Researcher: The target is a ferritin family protein from Vallitalea, possibly one domain of it.
Target sequence: MMNQANVQEILRFAITIEEEGVTFYNKYSELAKGDMKKLLLTLASDEKAHAEVFQQMLDELDTSVDDYLFQEEVDSYFRFYANHVAFNRRKEKLTSIIEVLKVAIETEKITTEFYRGLIPKTSDDKVLAILNRLVDEETKHQHVLEDYLKTVM
Starting binder, the first incumbent: MTRREKLIEKLKADIEETKEAAKTASKKDRLILEHGIFNLSMLLDVAKLHPEVSDEQLEEYYREILQIKVRKFKNTPKYREIFERFLQ

Predicted structure:
Amino acid sequence: MMNQANVQEILRFAITIEEEGVTFYNKYSELAKGDMKKLLLTLASDEKAHAEVFQQMLDELDTSVDDYLFQEEVDSYFRFYANHVAFNRRKEKLTSIIEVLKVAIETEKITTEFYRGLIPKTSDDKVLAILNRLVDEETKHQHVLEDYLKTVM
Amino acid sequence: MTRREKLIEKLKADIEETKEAAKTASKKDRLILEHGIFNLSMLLDVAKLHPEVSDEQLEEYYREILQIKVRKFKNTPKYREIFERFLQ
């Protein structure tokens, strides 16, 4: 069973993942028009709201002396994950709407899988409730993106 | 066994050994050990679920996280030596 320090690690990493999503969706919303632009802005807003919920939870825990003890581990895992698992394609300049949609769908699948994998690793009820909600929401993001991709292919 | 399969089995064994050590650790040391279990379990998941990540990339992170734990236990040889052995 993970303790409260593991909860902080989960929250810090989730915030980083959600903020990367906000950056990605906002970036490509500036290049999109019409319904695509509205979709990307909605997704950016949803991811920002997720980051804010996680940050509020983290702020409620920040009185722990042991918080900074594991910052090096958080940074190490995020670099590994972002470089090799989740966000590789965000470093490339994407020039077509179809490419943006495909990268977004891939990222939503990976993020959903990441949150799902954390569920058995925590016993904190508040974190569990949020992880389950995020799995549902990221799955919906994936399906909305997939549906939109069908209309432009 | 493939290189990936060998790493997966090593991670499982490392996790179990770290769990055993945590049972008798003081509160501060137990916290660091439990974080080690969490870190190794996340790598184990990536190894199982992400064949697109190379064995070299997995092993590079494995060594990095173990070295961080060695450093965190620099003044506690009992636990430092556990992670040093994992690095071998």
């Amino acid at each position: 069973m993970m303790n409260q320090a593991n909860v902080q690690e989960i929250l810090r990493f989730a915030i980083t993942i959600e903020e990367e999503g906000v950056t990605f969706y906002n970036k490509y919303s500036e290049l999109a028009k019409g319904d695509m632009k509205k979709l990307l802005l909605t997704l950016a807003s949803d991811e920002k709201a997720h980051a804010e919920v996680f940050q509020q939870m983290l702020d409620e825990l920040d009185t722990s002396v042991d918080d900074y003890l594991f910052q090096e581990e958080v940074d190490s895992y995020f670099r590994f994950y972002a470089n090799h698992v989740a966000f590789n394609r965000r470093k490339e300049k994407l020039t077509s709407i179809i490419e943006v949609l495909k990268v977004a769908i891939e990222t939503e699948k990976i993020t959903t899988e990441f949150y799902r994998g954390l569920i058995p690793k925590t016993s904190d009820d508040k974190v569990l409730a949020i992880l389950n909600r995020l799995v549902d929401e990221e799955t919906k993001h994936q399906h909305v993106l997939e549906d939109y991709l069908k209309t432009v292919m | 066994m493939t290189r990936r399969e060998k790493l997966i089995e090593k991670l499982k064994a490392d996790i179990e050994e770290t769990k055993e050590a945590a049972k008798t650790a003081s509160k501060k040391d137990r916290l660091i050990l439990e974080h080690g279990i969490f870190n190794l379990s996340m790598l184990l998941d990536v190894a199982k679920l992400h064949p697109e990540v190379s064995d070299e990339q997995l092993e590079e992170y494995y060594r990095e996280i173990l070295q961080i734990k060695v450093r965190k236990f620099k003044n506690t040889p009992k636990y430092r030596e556990i992670f040093e052995r994992f690095l071998q």

Modeller: Every structure here is computed, and each effect on binding comes from a computational interface score, not an experiment.

Researcher: I'm thinking about S41F+Y61F+K72E for the binder. Worth it?

Modeller: Probably not; binding is predicted to fall by a large margin, so the incumbent stays. In the incumbent, Ser41 on helix 2 only grazes target Lys121. On helix 3, Tyr61 lies against target Ser76, Tyr77 and Phe80, while Lys72 pairs with target Glu73 and hydrogen-bonds to the backbone of target Leu69. The candidate has no reliable modelled pose, so its new contacts can't be read. K72E puts a negative charge where a positive one met Glu73, which may contribute, but the three mutations aren't separated.

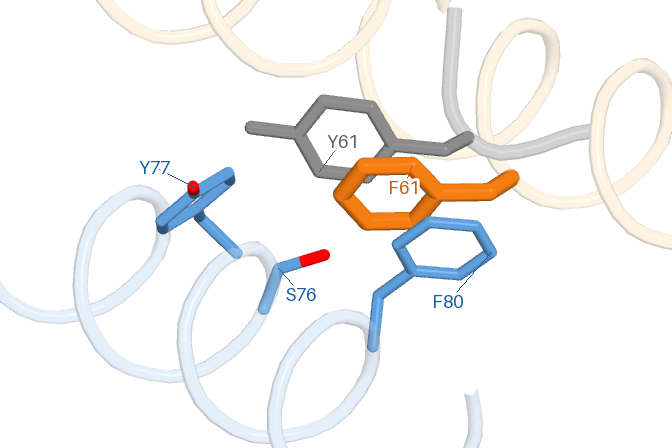
Y61F, with the old side chain in gray, the new one in orange and target residues Ser76, Tyr77 and Phe80 in blue. Only one of the repeated predictions is pictured each time, with dashes for its possible hydrogen bonds; the text counts only contacts that most of the models share.

Researcher: Does H35N+E52Q+I68F disrupt the binder's association with the target?

Modeller: No, association is predicted to be promoted, and this candidate becomes the incumbent. His35, on helix 2, packs against target Ala5, Glu9 and Phe70 and hydrogen-bonds to Glu9. Asn35 keeps Phe70 and Glu9 and adds a hydrogen bond to target Asn6. On helix 3, Ile68 touches target Glu72 and Glu73; Phe68 reaches Ser76 as well. Residue 52, in the loop, goes from no steady contact to a light brush with target His84 and Val85. The broader reach of Phe68 and the extra polar link from Asn35 are both plausible sources of the gain, but nothing here divides the credit.

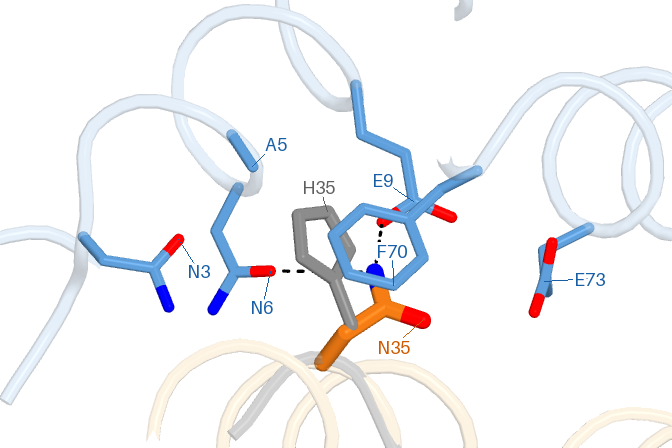
H35N, shown with target residues Asn3, Ala5, Asn6, Glu9, Phe70 and Glu73.

Researcher: Explain what R30D+D45F+E64Q does to the binding of the binder.

Modeller: It is predicted to impair binding severely, and the incumbent is kept. Asp45, on helix 2, forms a salt bridge with target Lys121; Phe45 gives that up and packs on target Phe114 instead. Residue 30, also on helix 2, loses a faint contact with target Asn3, and Gln64 on helix 3 keeps Glu64's hydrogen bond to target Ser76. Binder Phe38 and Ser41 also lose their contact with Lys121. A likely factor is that Phe45 offers the charged lysine no polar partner, though the other two mutations came along with it.

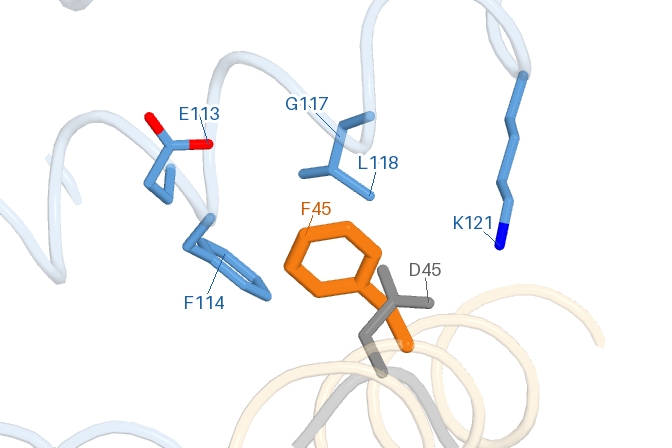
D45F, shown with target residues Glu113, Phe114, Gly117, Leu118 and Lys121.

Researcher: True or false: D45T makes the binder a weaker binder of the target.

Modeller: True, it is predicted to become weaker, and the incumbent holds. This mutation stands alone, so the loss belongs to it. Asp45's salt bridge with target Lys121 disappears, and Thr45 only skims that lysine. Elsewhere, Phe38 lets go of Lys121 and loop residue Val53 lets go of target Val85. The simplest inference is that an attraction between opposite charges is lost and, in this pose, the small neutral threonine puts nothing comparable in its place.

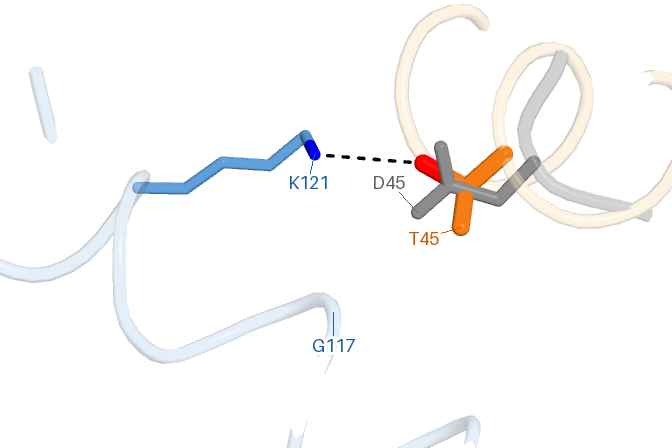
D45T, shown with target residues Gly117 and Lys121.

Researcher: Rate N35F+F38K+Q57E: helps, hurts, or neutral?

Modeller: Hurts, and by a large predicted margin; the incumbent remains. Phe38, in the middle of helix 2, is surrounded by target Met2, Asn6, Glu9, Ile10, Leu118 and Lys121. Lys38 trades all of that for a salt bridge with Glu9. At 35, Phe gives up the hydrogen bonds to Asn6 and Glu9 and packs on target Phe70, Glu73 and Val74. On helix 3, Glu57 keeps the hydrogen bond to target His84 but not the packing. The whole binder also shifts in the model. Losing a large aromatic side chain from a mostly greasy pocket probably matters, though the trio can't be untangled.

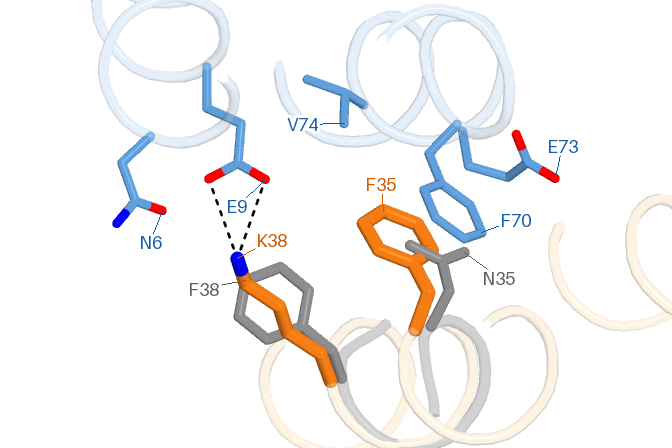
N35F and F38K, with the old binder laid onto the new pose and target residues Asn6, Glu9, Phe70, Glu73 and Val74.

Researcher: I'm thinking about R30A+M42F+Q57M. Worth it?

Modeller: Probably not; a fall in binding is predicted, and the incumbent stays. Met42, on helix 2, packs against target Phe13, Tyr77 and Phe114. Phe42 keeps Tyr77 and picks up target Phe80, but loses the other two. Met57 still packs on target His84 without Gln57's hydrogen bond, and Ala30 drops a marginal contact with target Asn3. Binder Leu31 and Phe38 lose some packing too. Perhaps the bulkier, stiffer Phe42 fits this spot less well than methionine, but the mutations at 30 and 57 may share the blame.

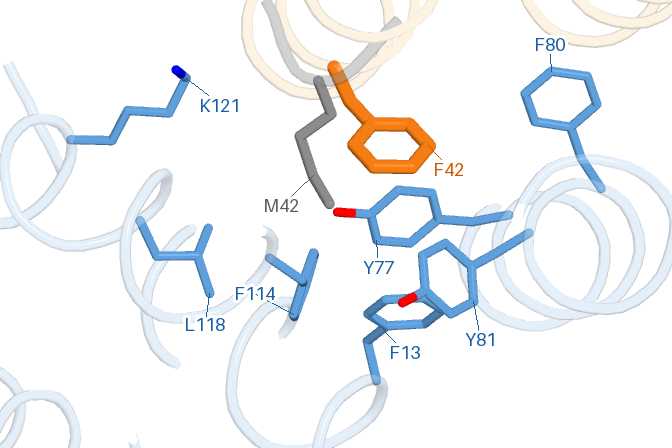
M42F, shown with target residues Phe13, Tyr77, Phe80, Tyr81, Phe114, Leu118 and Lys121.

Researcher: Does N35H+Q52E+F68L disrupt the binder's association with the target?

Modeller: Yes, association is predicted to be disrupted, so the incumbent is unchanged. His35 keeps a hydrogen bond to target Glu9 and packs on Glu9, Phe70 and Glu73, but the link to target Asn6 is gone. Leu68 still touches target Glu72 and Glu73 but no longer Ser76. Glu52 merely grazes target His84, much as Gln52 did. Two of these mutations restore the starting residues, and the third swaps Phe68 for a smaller side chain. Less reach at 68 could explain part of the fall, but the set doesn't isolate it.

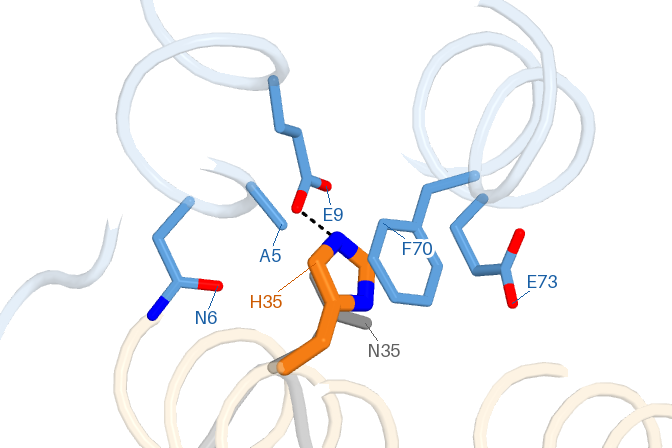
N35H, shown with target residues Ala5, Asn6, Glu9, Phe70 and Glu73.

Researcher: Explain what K48E does to the binding of the binder.

Modeller: It is predicted to leave binding about unchanged, and the incumbent carries on. Lys48, near the end of helix 2, has no steady contact with the target, and neither does Glu48. Even a full reversal of charge probably counts for little where no partner is within reach.

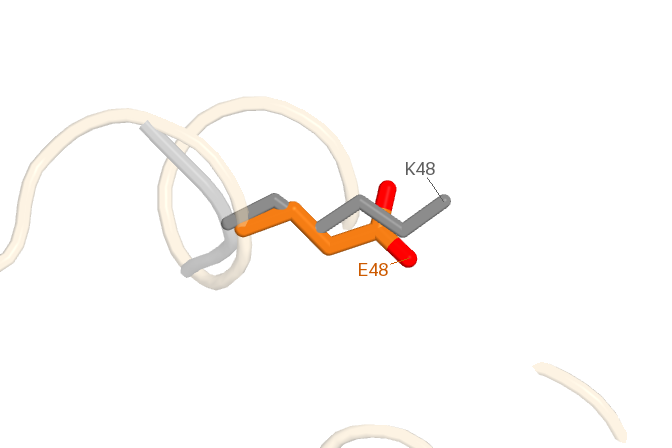
K48E, with no target residue close enough to be drawn.

Researcher: True or false: Q57Y makes the binder a weaker binder of the target.

Modeller: True, weaker binding is predicted, and the incumbent is retained. Gln57, on helix 3, both packs on target His84 and hydrogen-bonds to it. Tyr57 keeps only the packing. Farther away, Glu34 on helix 2 loses its hydrogen bond to target Asn3. The lost polar link to His84 is a reasonable suspect, with the aromatic ring not making up for it in this setting.

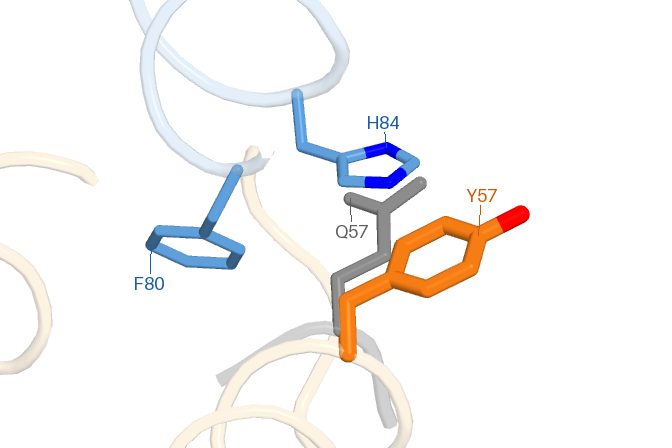
Q57Y, shown with target residues Phe80 and His84.

Researcher: Rate K48E+Q57Y+Y61Q: helps, hurts, or neutral?

Modeller: Helps, by prediction, and this candidate is the new incumbent. Glu48 still touches nothing, and Tyr57 again packs on target His84 without the hydrogen bond. At 61, Gln swaps Tyr's packing on target Ser76 for a hydrogen bond to it, while still packing on Tyr77 and Phe80. The backbone of Met42 also gains a hydrogen bond to Tyr77. Some contacts made by Leu31, Phe38 and Asn39 fade. Since K48E alone is neutral and Q57Y alone hurts, the gain seems to need Y61Q, perhaps through its new polar link. Y61Q hasn't been modelled by itself, so it may depend on its companions.

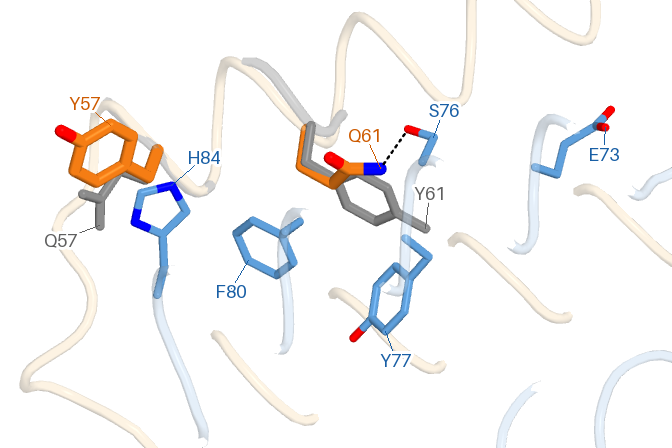
Q57Y and Y61Q, shown with target residues Glu73, Ser76, Tyr77, Phe80 and His84.

Researcher: I'm thinking about K72R. Worth it?

Modeller: Not for binding; almost no change is predicted, and the incumbent stays. Lys72, on helix 3, pairs with target Glu73, hydrogen-bonds to the backbone of target Leu69 and packs on Leu69 and Phe70. Arg72 keeps the first two, adds a salt bridge with target Glu72 and loses the packing. Both side chains are positively charged, which suits this acidic patch, and the gains and losses may roughly cancel.

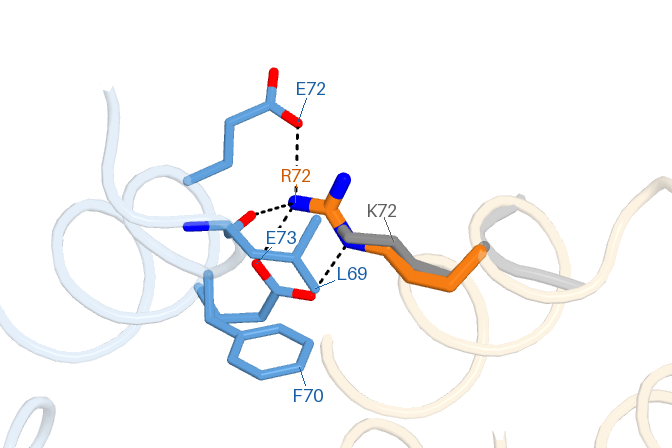
K72R, shown with target residues Leu69, Phe70, Glu72 and Glu73.

Researcher: Does N35H+M42K+K72M disrupt the binder's association with the target?

Modeller: Yes, a large disruption is predicted, and the incumbent survives. Asn35 had been hydrogen-bonding to target Glu9 and packing on Phe70. Met42 had been packing on target Phe13, Tyr77 and Lys121, and Lys72 had been pairing with Glu73. The candidate settles into no trustworthy pose, so there are no replacement contacts to compare. Lys42 would bring a positive charge to a partly aromatic surface that also holds a lysine, a probable problem, though not one these joint mutations can prove.

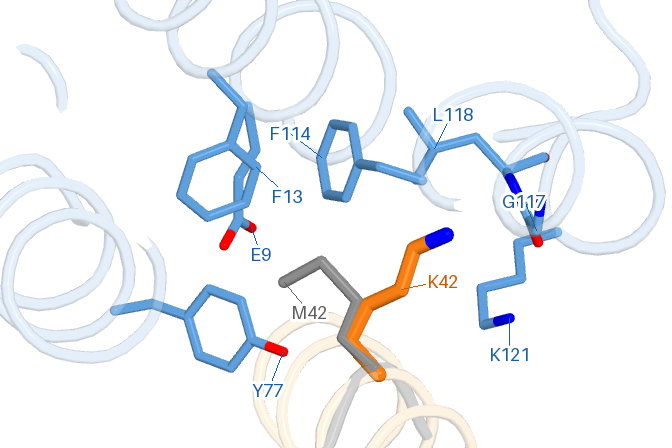
M42K, laid onto the earlier design's pose, with target residues Glu9, Phe13, Tyr77, Phe114, Gly117, Leu118 and Lys121.

Researcher: Explain what M42L+V53L+L58F does to the binding of the binder.

Modeller: It is predicted to impair binding, so the incumbent stands. Leu42 keeps target Tyr77 and Lys121 but loses Phe13 and the backbone hydrogen bond to Tyr77. In the loop, Leu53 holds only target Val85, where Val53 also touched Phe80 and His84. Phe58, on helix 3, does pack more firmly on Phe80. Nearby, Val46 loses Phe80 and His50 loses Val85. All three swaps stay greasy, so a poorer fit of shape is likelier than a polarity problem; which swap matters most is open.

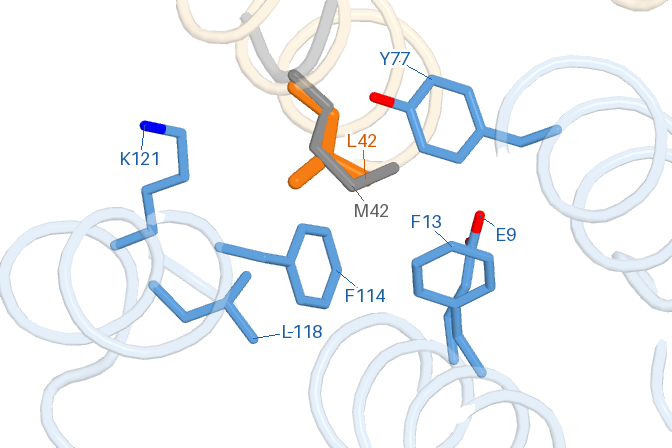
M42L, shown with target residues Glu9, Phe13, Tyr77, Phe114, Leu118 and Lys121.

Researcher: True or false: L31M+L43W+E64L makes the binder a weaker binder of the target.

Modeller: True, it is predicted to become much weaker, and the incumbent is untouched. On helix 2, Leu31 packs on target Phe70 and Leu43 on target Phe80; on helix 3, Glu64 hydrogen-bonds to target Ser76. No dependable pose emerges for the candidate. Leu64 cannot make that side-chain hydrogen bond, and Trp43 is far bulkier than leucine. Either could hurt, but the prediction doesn't say which does.

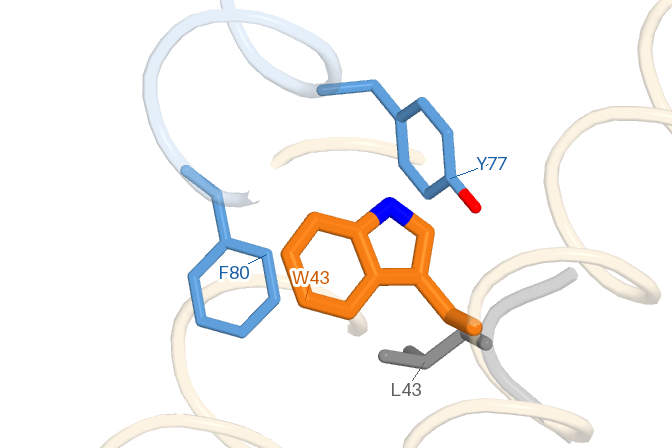
L43W, shown with target residues Tyr77 and Phe80.

Researcher: Rate E34K+L43A+F68R: helps, hurts, or neutral?

Modeller: Hurts, with a large predicted loss; the incumbent remains. Glu34, on helix 2, has only a light touch on target Asn3. Leu43 packs on target Phe80, and Phe68 covers target Glu72, Glu73 and Ser76. Again the model finds no pose worth reading. Ala43 is probably too small to fill leucine's place against Phe80. Arg68 might look attractive beside two glutamates, yet the candidate as a whole fails to benefit.

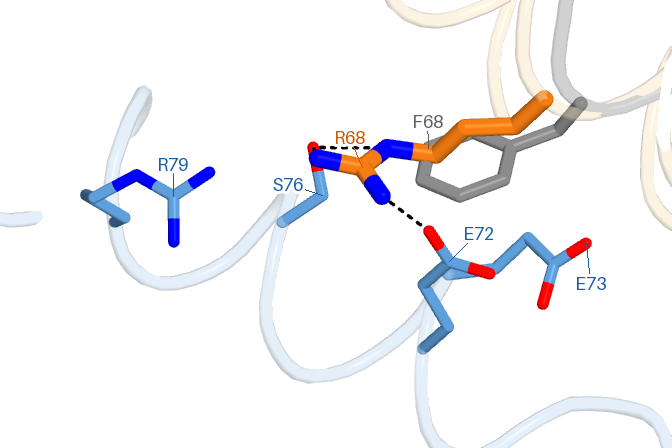
F68R, shown with target residues Glu72, Glu73, Ser76 and Arg79.

Researcher: I'm thinking about D45T on the current incumbent. Worth it?

Modeller: Probably, yes. A gain in binding is predicted, and the candidate becomes the incumbent. Asp45's salt bridge with target Lys121 is replaced by a hydrogen bond from Thr45, which also packs on target Phe114 and Gly117. Phe38 gains target Asn6 and Val127 while losing Lys121, and Leu44 now packs on Lys121. The same mutation hurt in the earlier background, where Thr45 hardly met the lysine. The inference is that threonine pays off only when it sits close enough to combine a polar link with packing.

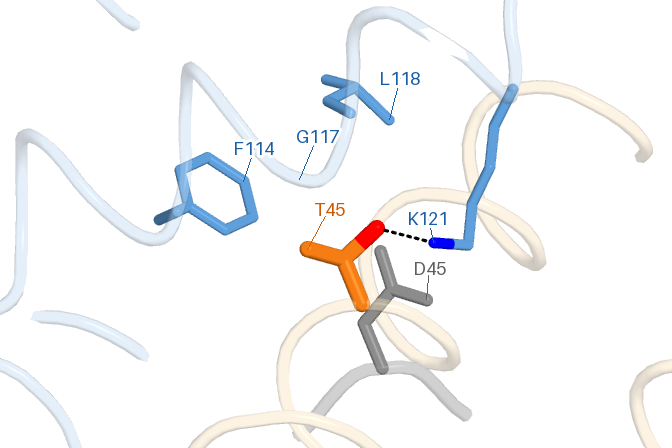
D45T, shown with target residues Phe114, Gly117, Leu118 and Lys121.

Researcher: Which design is best overall, then?

Modeller: This last incumbent, predicted to bind far better than the starting design.
Final binder: MTRREKLIEKLKADIEETKEAAKTASKKDRLILENGIFNLSMLLTVAELHPQVSDEYLEEQYREILQFKVRKFKNTPKYREIFERFLQ

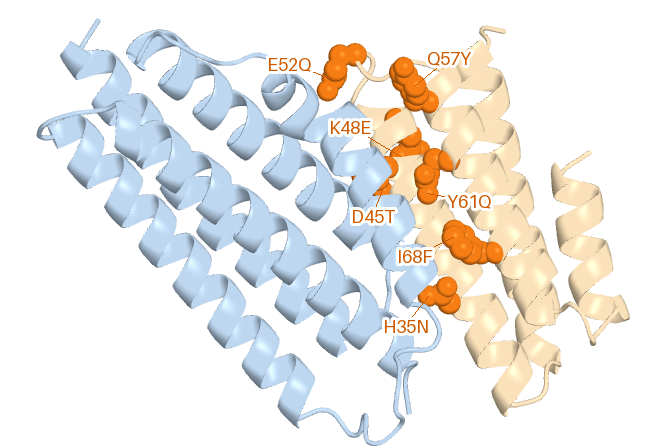
The whole final complex, with the target in pale blue, the binder in pale orange and the side chains that differ from the start as orange spheres.

Researcher: What does this target want from a binder?

Modeller: The predictions favor a greasy stripe along helix 2. Leu31 and Ile32 meet target Phe70, Phe38 fills the pocket around Ile10 and Leu118, and Met42 and Leu43 cover Tyr77 and Phe80. Every replacement tried at 38, 42 or 43 comes with a loss, though always in company, so keeping those residues is the cautious choice.

Polar groups belong at particular points around that stripe. Asn35 suits Glu9, Gln61 and Glu64 suit Ser76, and a positive charge at 72 suits Glu73, with lysine and arginine about equal. Phe68 appears to work better than smaller side chains beside Glu72, Glu73 and Ser76, though it was never tested alone.

Positions 45 and 57 depend on their surroundings. Thr45 helps only in the later background, where Glu48 also pairs with Lys121 in the final model. Tyr57 hurts alone but is tolerated in the set with Y61Q. What to avoid, as far as the predictions go, is a charge in the greasy stripe, a negative charge at 72, and the assumption that a mutation judged in one background will behave the same in another.